The starting design is a nanobody, modelled against the C-terminal region of PrcB from Giesbergeria anulus.

Target sequence: MQETYVIRSDGEWLVAWQKHEPPTYPKTDRPQIDFSKNMVVGLSLGSGSNGCYRLSIQRVVEEEEEVRVEYIHSMAQAGSICTQAIVALTDFVVVNKSEKRVTFSQIGS

Starting nanobody: EVQLVESGGGLVQPGGSLRLSCAASGFTIIGLYRAWFRQAPGKEREFVAESSYNGRTKYGASVVGRFTMSRDDSKNTVYLQMNSLRAEDTAVYYCAAKNFFHPYGPYPYWGQGTLVTVSS

Computed backbone of the complex, before any changes:
Amino acid sequence: MQETYVIRSDGEWLVAWQKHEPPTYPKTDRPQIDFSKNMVVGLSLGSGSNGCYRLSIQRVVEEEEEVRVEYIHSMAQAGSICTQAIVALTDFVVVNKSEKRVTFSQIGS
Amino acid sequence: EVQLVESGGGLVQPGGSLRLSCAASGFTIIGLYRAWFRQAPGKEREFVAESSYNGRTKYGASVVGRFTMSRDDSKNTVYLQMNSLRAEDTAVYYCAAKNFFHPYGPYPYWGQGTLVTVSS
Repeated sequence: MQETYVIRSDGEWLVAWQKHEPPTYPKTDRPQIDFSKNMVVGLSLGSGSNGCYRLSIQRVVEEEEEVRVEYIHSMAQAGSICTQAIVALTDFVVVNKSEKRVTFSQIGS
Repeated sequence: EVQLVESGGGLVQPGGSLRLSCAASGFTIIGLYRAWFRQAPGKEREFVAESSYNGRTKYGASVVGRFTMSRDDSKNTVYLQMNSLRAEDTAVYYCAAKNFFHPYGPYPYWGQGTLVTVSS
């Protein structure tokens, strides 16, 4: 299920992190972010069926009336060996704070 | 689009110092991991240094104590101060960047490299 995030407070960031934190070992600490100057944008497309699915935010462009988040969502080429594991298709980036509306656009795949 | 551009390479004598710079342009994402790698002819690319999104650094064993990485987020630039240079430090030096959300993942953004030659 697709979810988009525009996070302008630490409380919102804590909630998003608790849901989407990367499953690393050792565990990754939640980044401390100065929300007086910055915000976090991100999206989740749910789960990919194997380890070849990728979601990555590529660019964030501030324009006159909006902030546009550009991302890729792709699968490895045919013939690639992929893990059988279900993967979370989720990414977050930190950008300078903006009060403009934020849009999410898929580019290339 | 992200562009990383290295500069500051050149010829230097053993024992000398050199400072590399890597500027990022076309990039509004902040809080990236930034790194330096190097590749000598006929060898695999070697990790040199990494600065986390919050400025914590780590170094490859071959350079620890001699190289220092720093960052200036206002200029979107990282630096590598290389001291006590040796002939085996001769390589093309690449900077790289990745998003904080994938701390153990591969680096998707790379520069074109700058050549450092250590020779008398």

All structures and binding changes here come from computation, and none is measured in the lab. Residues are numbered sequentially along each chain, not by an antibody scheme.

The binder's CDR1 lies along the target's strands: I29 touches target V60 and V93, while I30 touches target N38 and V94 and pairs its backbone with V94. In CDR2, Y53 meets target P31. CDR3 sets F100 and F101 into a largely hydrophobic patch between helical W13 and W17 and strand residue F92 of the target, while binder N99 and H102 hydrogen-bond to target D91. Each candidate is built on, and compared with, the best design so far, called the template.

What follows from G31→K in CDR1 together with Y104→H in CDR3? G31 has no lasting contact, and Y104 rests against target loop residues T24 and P26.

Result: The candidate is predicted to bind better and becomes the template. K31 hydrogen-bonds to target N38 and N96 and takes over the backbone pairing with V94, while H104 touches target T28. CDR1 resettles, with I30 now against target R59, V60 and V93. The new polar bonds plausibly help, but the two changes cannot be separated.

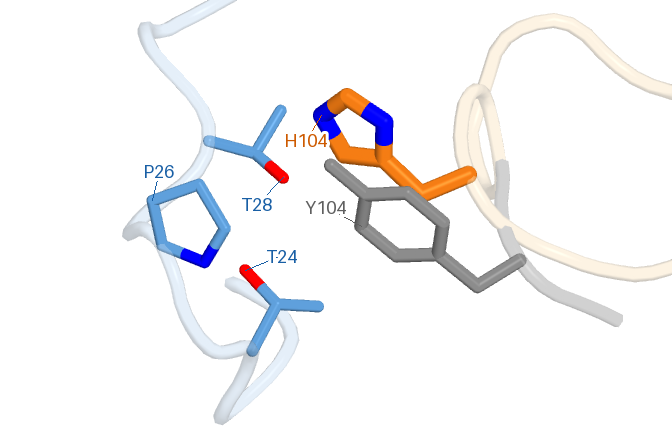
Y104→H near target T24, P26 and T28, with the old side chain gray, the new one orange and target residues blue. These views use one predicted model apiece and draw its polar contacts as dashes; the discussion ignores those that don't recur across predictions.

What about I29→P with I30→T? In CDR1, I29 touches target V60 and V95 and pairs its backbone with V60, while I30 covers target R59, V60 and V93.

Result: This pair is predicted to bind worse. P29 loses its hold, and T30 only grazes target N38 and V94. Proline lacks a backbone NH and threonine is smaller and more polar than isoleucine, so either could loosen CDR1.

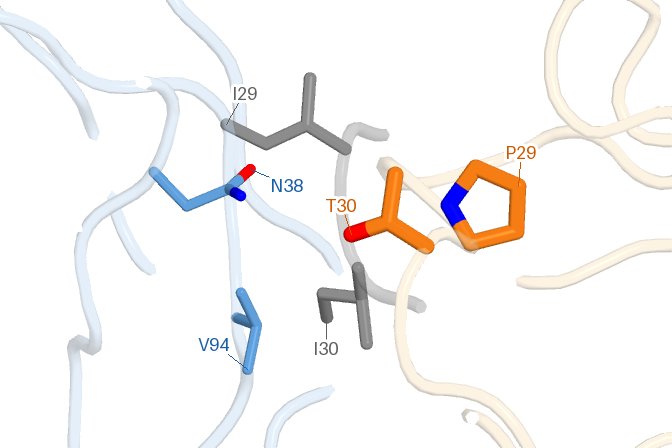
I29→P and I30→T near target N38 and V94, with the old binder overlaid on the new pose.

How does F27→D fare? This CDR1 phenylalanine only brushes target V60.

Result: It is predicted to bind better, and D27 joins the template. The aspartate forms a salt bridge with target R59 and touches V61. A charge partner for the arginine seems more useful here than a mostly idle ring.

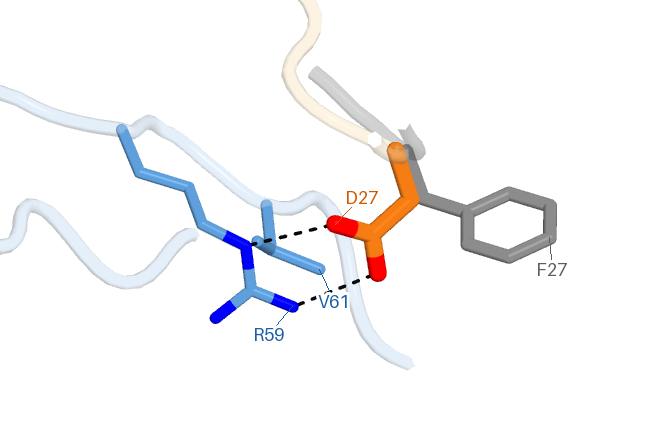
F27→D beside target R59 and V61.

Does I30→L matter? Leucine is an isomer of the isoleucine that lies against target R59, V60 and V93.

Result: The candidate is predicted to bind far worse. L30 keeps both valines but loses R59. The site probably reads shape as well as hydrophobicity, though that lost contact hardly explains so large a drop.

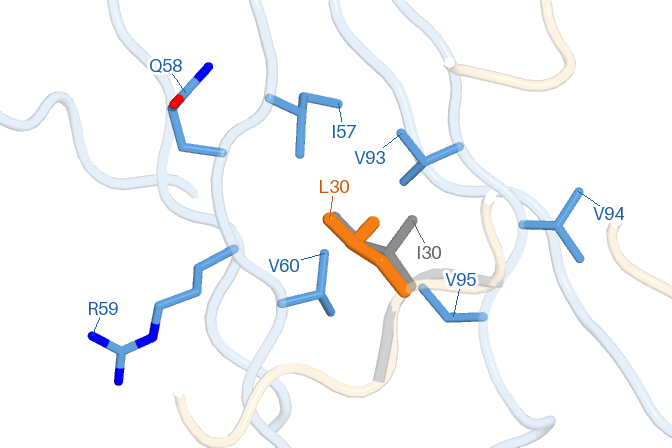
I30→L among target R59, V60 and V93.

What does F101→W do? In CDR3, F101 sits among target W17, P22, T90, D91 and F92.

Result: This change is predicted to bind worse. Yet W101 keeps those neighbours, adds target W13, H20 and E21, and hydrogen-bonds to the backbone of T90. The contacts do not explain the decline.

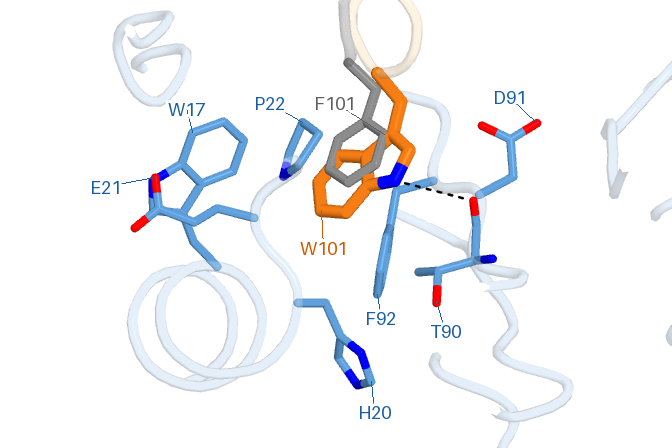
F101→W among target W17, H20, E21, P22 and T90.

And if F101→W comes with Y53→L? F101 fills the same pocket, while Y53 in CDR2 now touches target I33 and V94 and hydrogen-bonds to the backbone of Q32.

Result: The pair is predicted to bind about the same, so the template stays. L53 keeps only target V94, W101 again spreads through the pocket, and binder T28 loses its contacts. Since tryptophan alone does worse, leucine may be offsetting its cost.

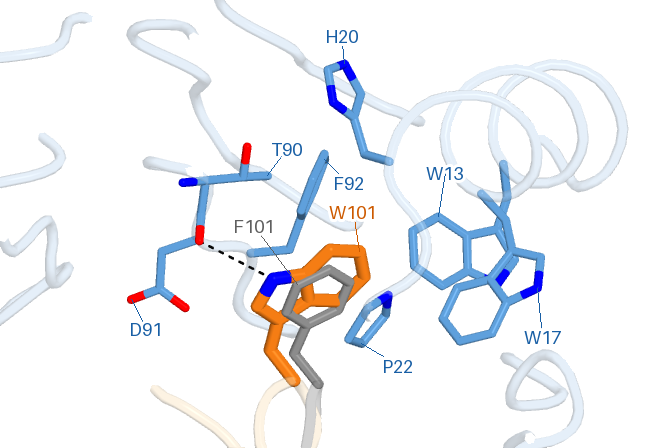
F101→W near target W13, W17, H20 and F92.

What comes of adding a hydroxyl through F100→Y? This CDR3 ring is surrounded by target W13, P31, I33, F92, V93 and V94.

Result: The candidate is predicted to bind worse. Y100 hydrogen-bonds to the backbone of target Q32 but leaves W13, F92 and V93, and binder F101 loses target T90 and D91. A polar tip seems ill suited to this hydrophobic pocket.

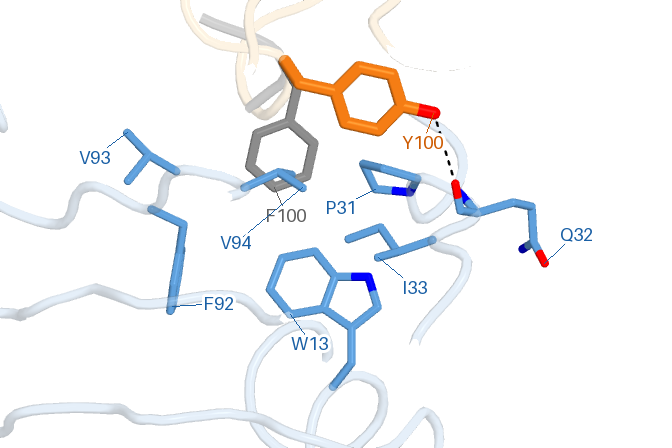
F100→Y among target W13, P31, Q32, I33 and F92.

How about T28→A with F100→D? Binder T28 touches target R59 and hydrogen-bonds to the backbone of V60, while F100 occupies its hydrophobic pocket.

Result: This combination is predicted to bind far worse, and no reliable pose emerges. Putting a charge where the ring sat is the likelier cause, though the loss of threonine may contribute.

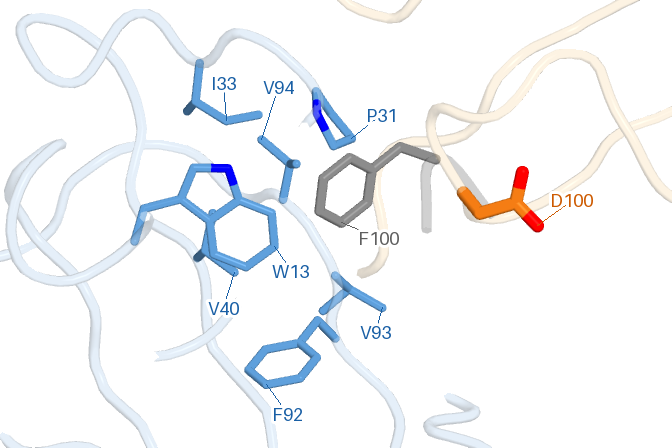
F100→D near target W13, P31 and F92, with the variant overlaid on the template's pose.

What happens with I29→V and Y53→P? I29 lies against target V60 and V95, and Y53 meets target Q32, I33 and V94.

Result: The candidate is predicted to bind far worse. V29 keeps both valines but loses its backbone bond, P53 makes no lasting contact, and the salt bridge from D27 to target R59 disappears. Proline may distort CDR2, but neither change is tested alone.

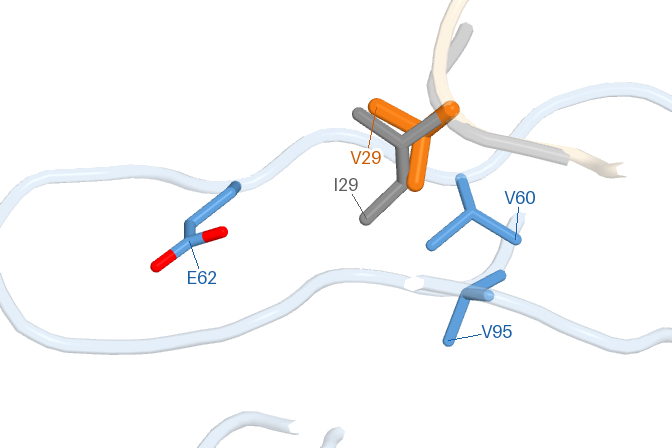
I29→V beside target V60, E62 and V95.

What if Y53→L is paired with H102→F? Y53 meets target Q32, I33 and V94, while H102 in CDR3 now only skims target D91.

Result: The pair is predicted to bind about the same and is not kept. L53 holds target V94 alone, F102 reaches target P22, and binder F101 loses target D91. Small gains and losses may cancel.

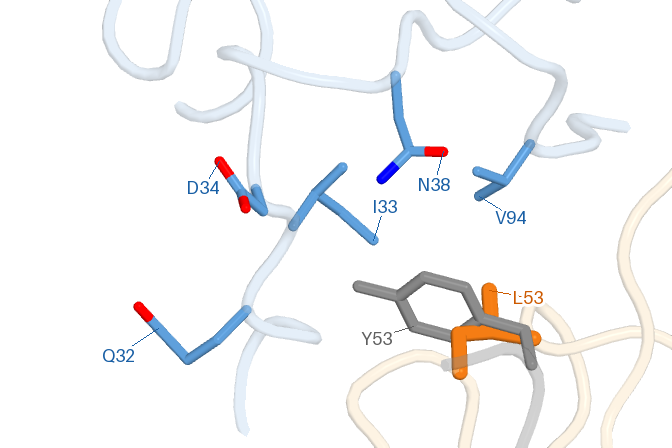
Y53→L near target Q32, I33 and V94.

How do I30→Y and F101→I fare together? I30 covers target R59, V60 and V93, and F101 fills the pocket by target W17 and F92.

Result: They are predicted to bind far worse. Y30 retains only target V93, and I101 makes merely glancing contacts. Tyrosine is probably the wrong shape for one site and isoleucine too small for the other, though their shares are unknown.

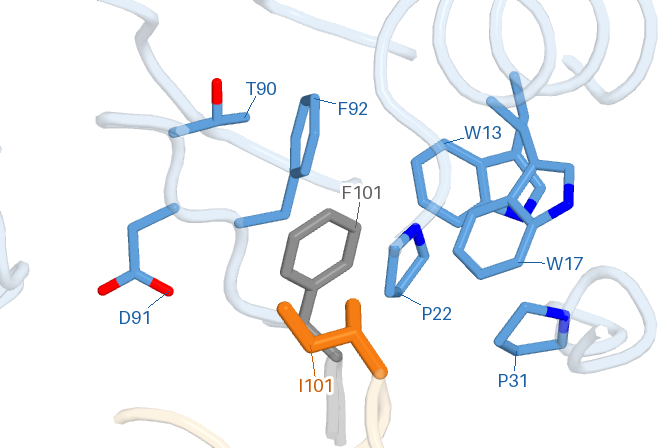
F101→I among target W13, W17, P22 and F92.

What about I29→A with F101→W? I29 touches target V60 and V95 and pairs its backbone with V60, while F101 lies between target W17 and F92.

Result: The candidate is predicted to bind better, and both changes enter the template. A29 contacts the strands only lightly. W101 adds target W13, H20 and the bond to the T90 backbone. Because tryptophan alone does worse, the benefit involves alanine, perhaps because a smaller residue lets the binder settle around the larger ring.

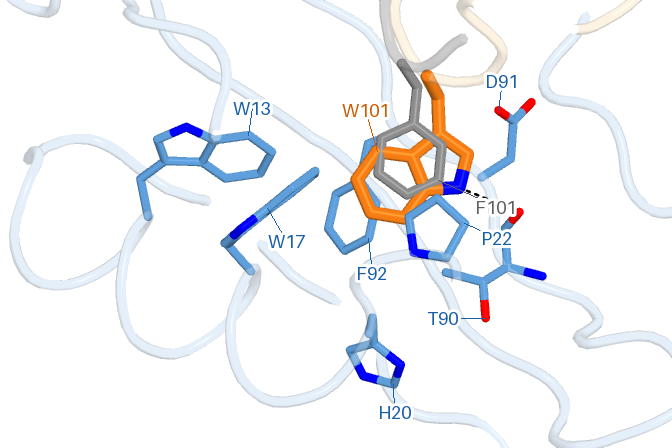
F101→W among target W13, W17, H20, T90 and F92.

What is the effect of I30→V with H104→G? I30 still spans target R59, V60 and V93, and H104 now touches target T24.

Result: This candidate is predicted to bind far worse. V30 loses target R59, just as leucine does, G104 has no steady partner, and binder H102 loses a hydrogen bond to target D91. Shortening the isoleucine may be costly, but glycine could also slacken CDR3.

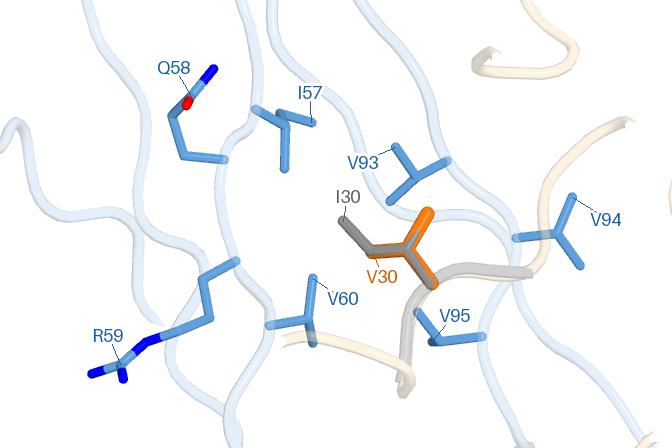
I30→V beside target R59, V60 and V93.

What follows from K31→L with N54→S? K31 hydrogen-bonds to target N38 and N96 and pairs its backbone with V94, while N54 in CDR2 just brushes target Q32.

Result: The pair is predicted to bind far worse, with no dependable placement on the target. Leucine's side chain cannot bond to the asparagines, making it the main suspect, although serine is not ruled out.

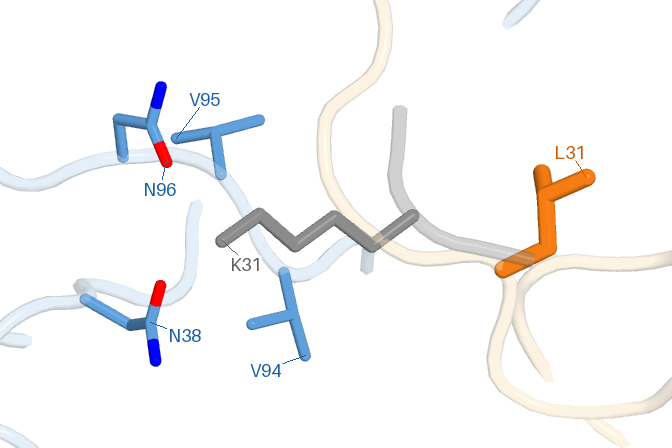
K31→L near target N38, V94 and N96.

How does Y53→L do alongside K98→R? Y53 meets target Q32, I33 and V94, whereas K98 in CDR3 has no regular target contact.

Result: The candidate is predicted to bind better and becomes the template. L53 touches only target V94, and R98 also stays off the target, so the contacts leave the gain unexplained. An indirect effect on loop shape is possible, but neither change can claim it alone.

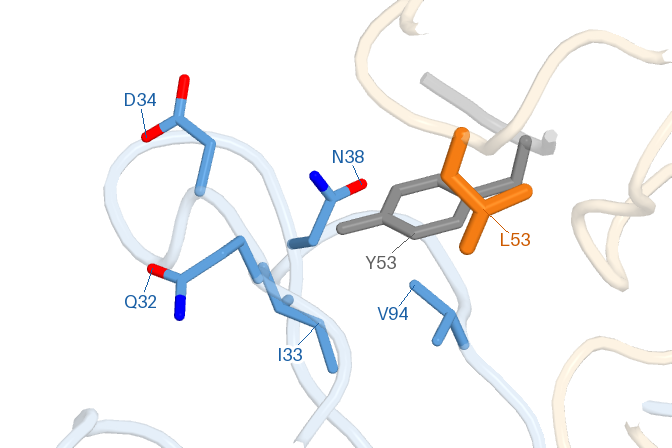
Y53→L beside target Q32, I33 and V94.

What about Y33→Q with N54→L? Y33 in CDR1 grazes target P31, and N54 now has no persistent partner.

Result: This pair is predicted to bind worse. L54 gains target Q32, but Q33 makes no lasting contact and binder A29 loses target V60. The tyrosine may help support the binder's own loops, though the changes are not separated.

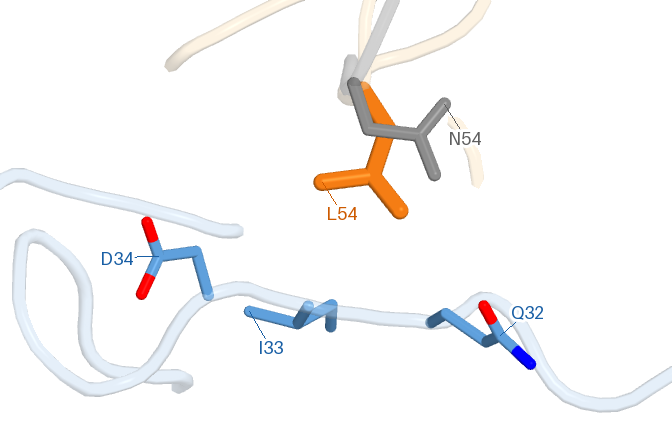
N54→L near target Q32, I33 and D34.

How does F100→Y behave with W101 beside it? F100 now touches target W13, P31, F92, V93 and V94.

Result: It is predicted to bind far worse. Y100 keeps the same neighbours, so lost contacts are not the explanation. As before, the pocket seems to tolerate the hydroxyl poorly.

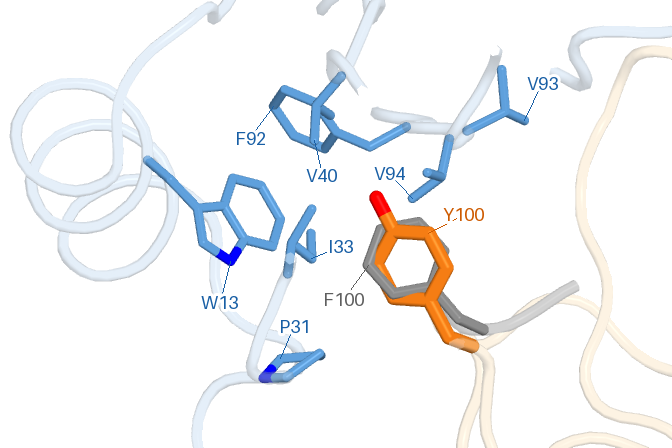
F100→Y among target W13, P31, F92, V93 and V94.

The best design overall carries F27→D, I29→A, G31→K, Y53→L, K98→R, F101→W and Y104→H. It is predicted to bind far better than the start, with a confidently modelled interface.

Final nanobody: EVQLVESGGGLVQPGGSLRLSCAASGDTAIKLYRAWFRQAPGKEREFVAESSLNGRTKYGASVVGRFTMSRDDSKNTVYLQMNSLRAEDTAVYYCAARNFWHPHGPYPYWGQGTLVTVSS

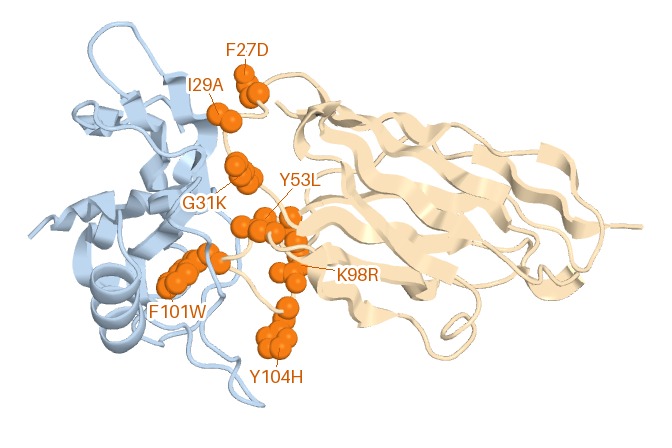
The final complex, with the target pale blue, the binder pale orange and side chains that differ from the start as orange spheres.

The predictions favor a binder that grips this target's strands with CDR1 and fills the neighbouring hydrophobic patch with CDR3. In CDR1, they favor aspartate at 27 for target R59, isoleucine at 30 for target R59, V60 and V93, and lysine at 31 for target N38, V94 and N96. In CDR3, they favor phenylalanine at 100 and a large aromatic at 101, against target W13, W17 and F92. Tryptophan at 101 comes out ahead when paired with alanine at 29, but not alone. Leucine suffices at 53 against target V94, and gains in combination with arginine at 98.

The clearest things to avoid are a hydroxyl on the ring at 100 and even a conservative swap to leucine at 30. Combinations that bring a charge to 100, a smaller aliphatic residue to 101, leucine to 31, or proline to 29 or 53 are also disfavored. Extra contacts alone do not guarantee better predicted binding.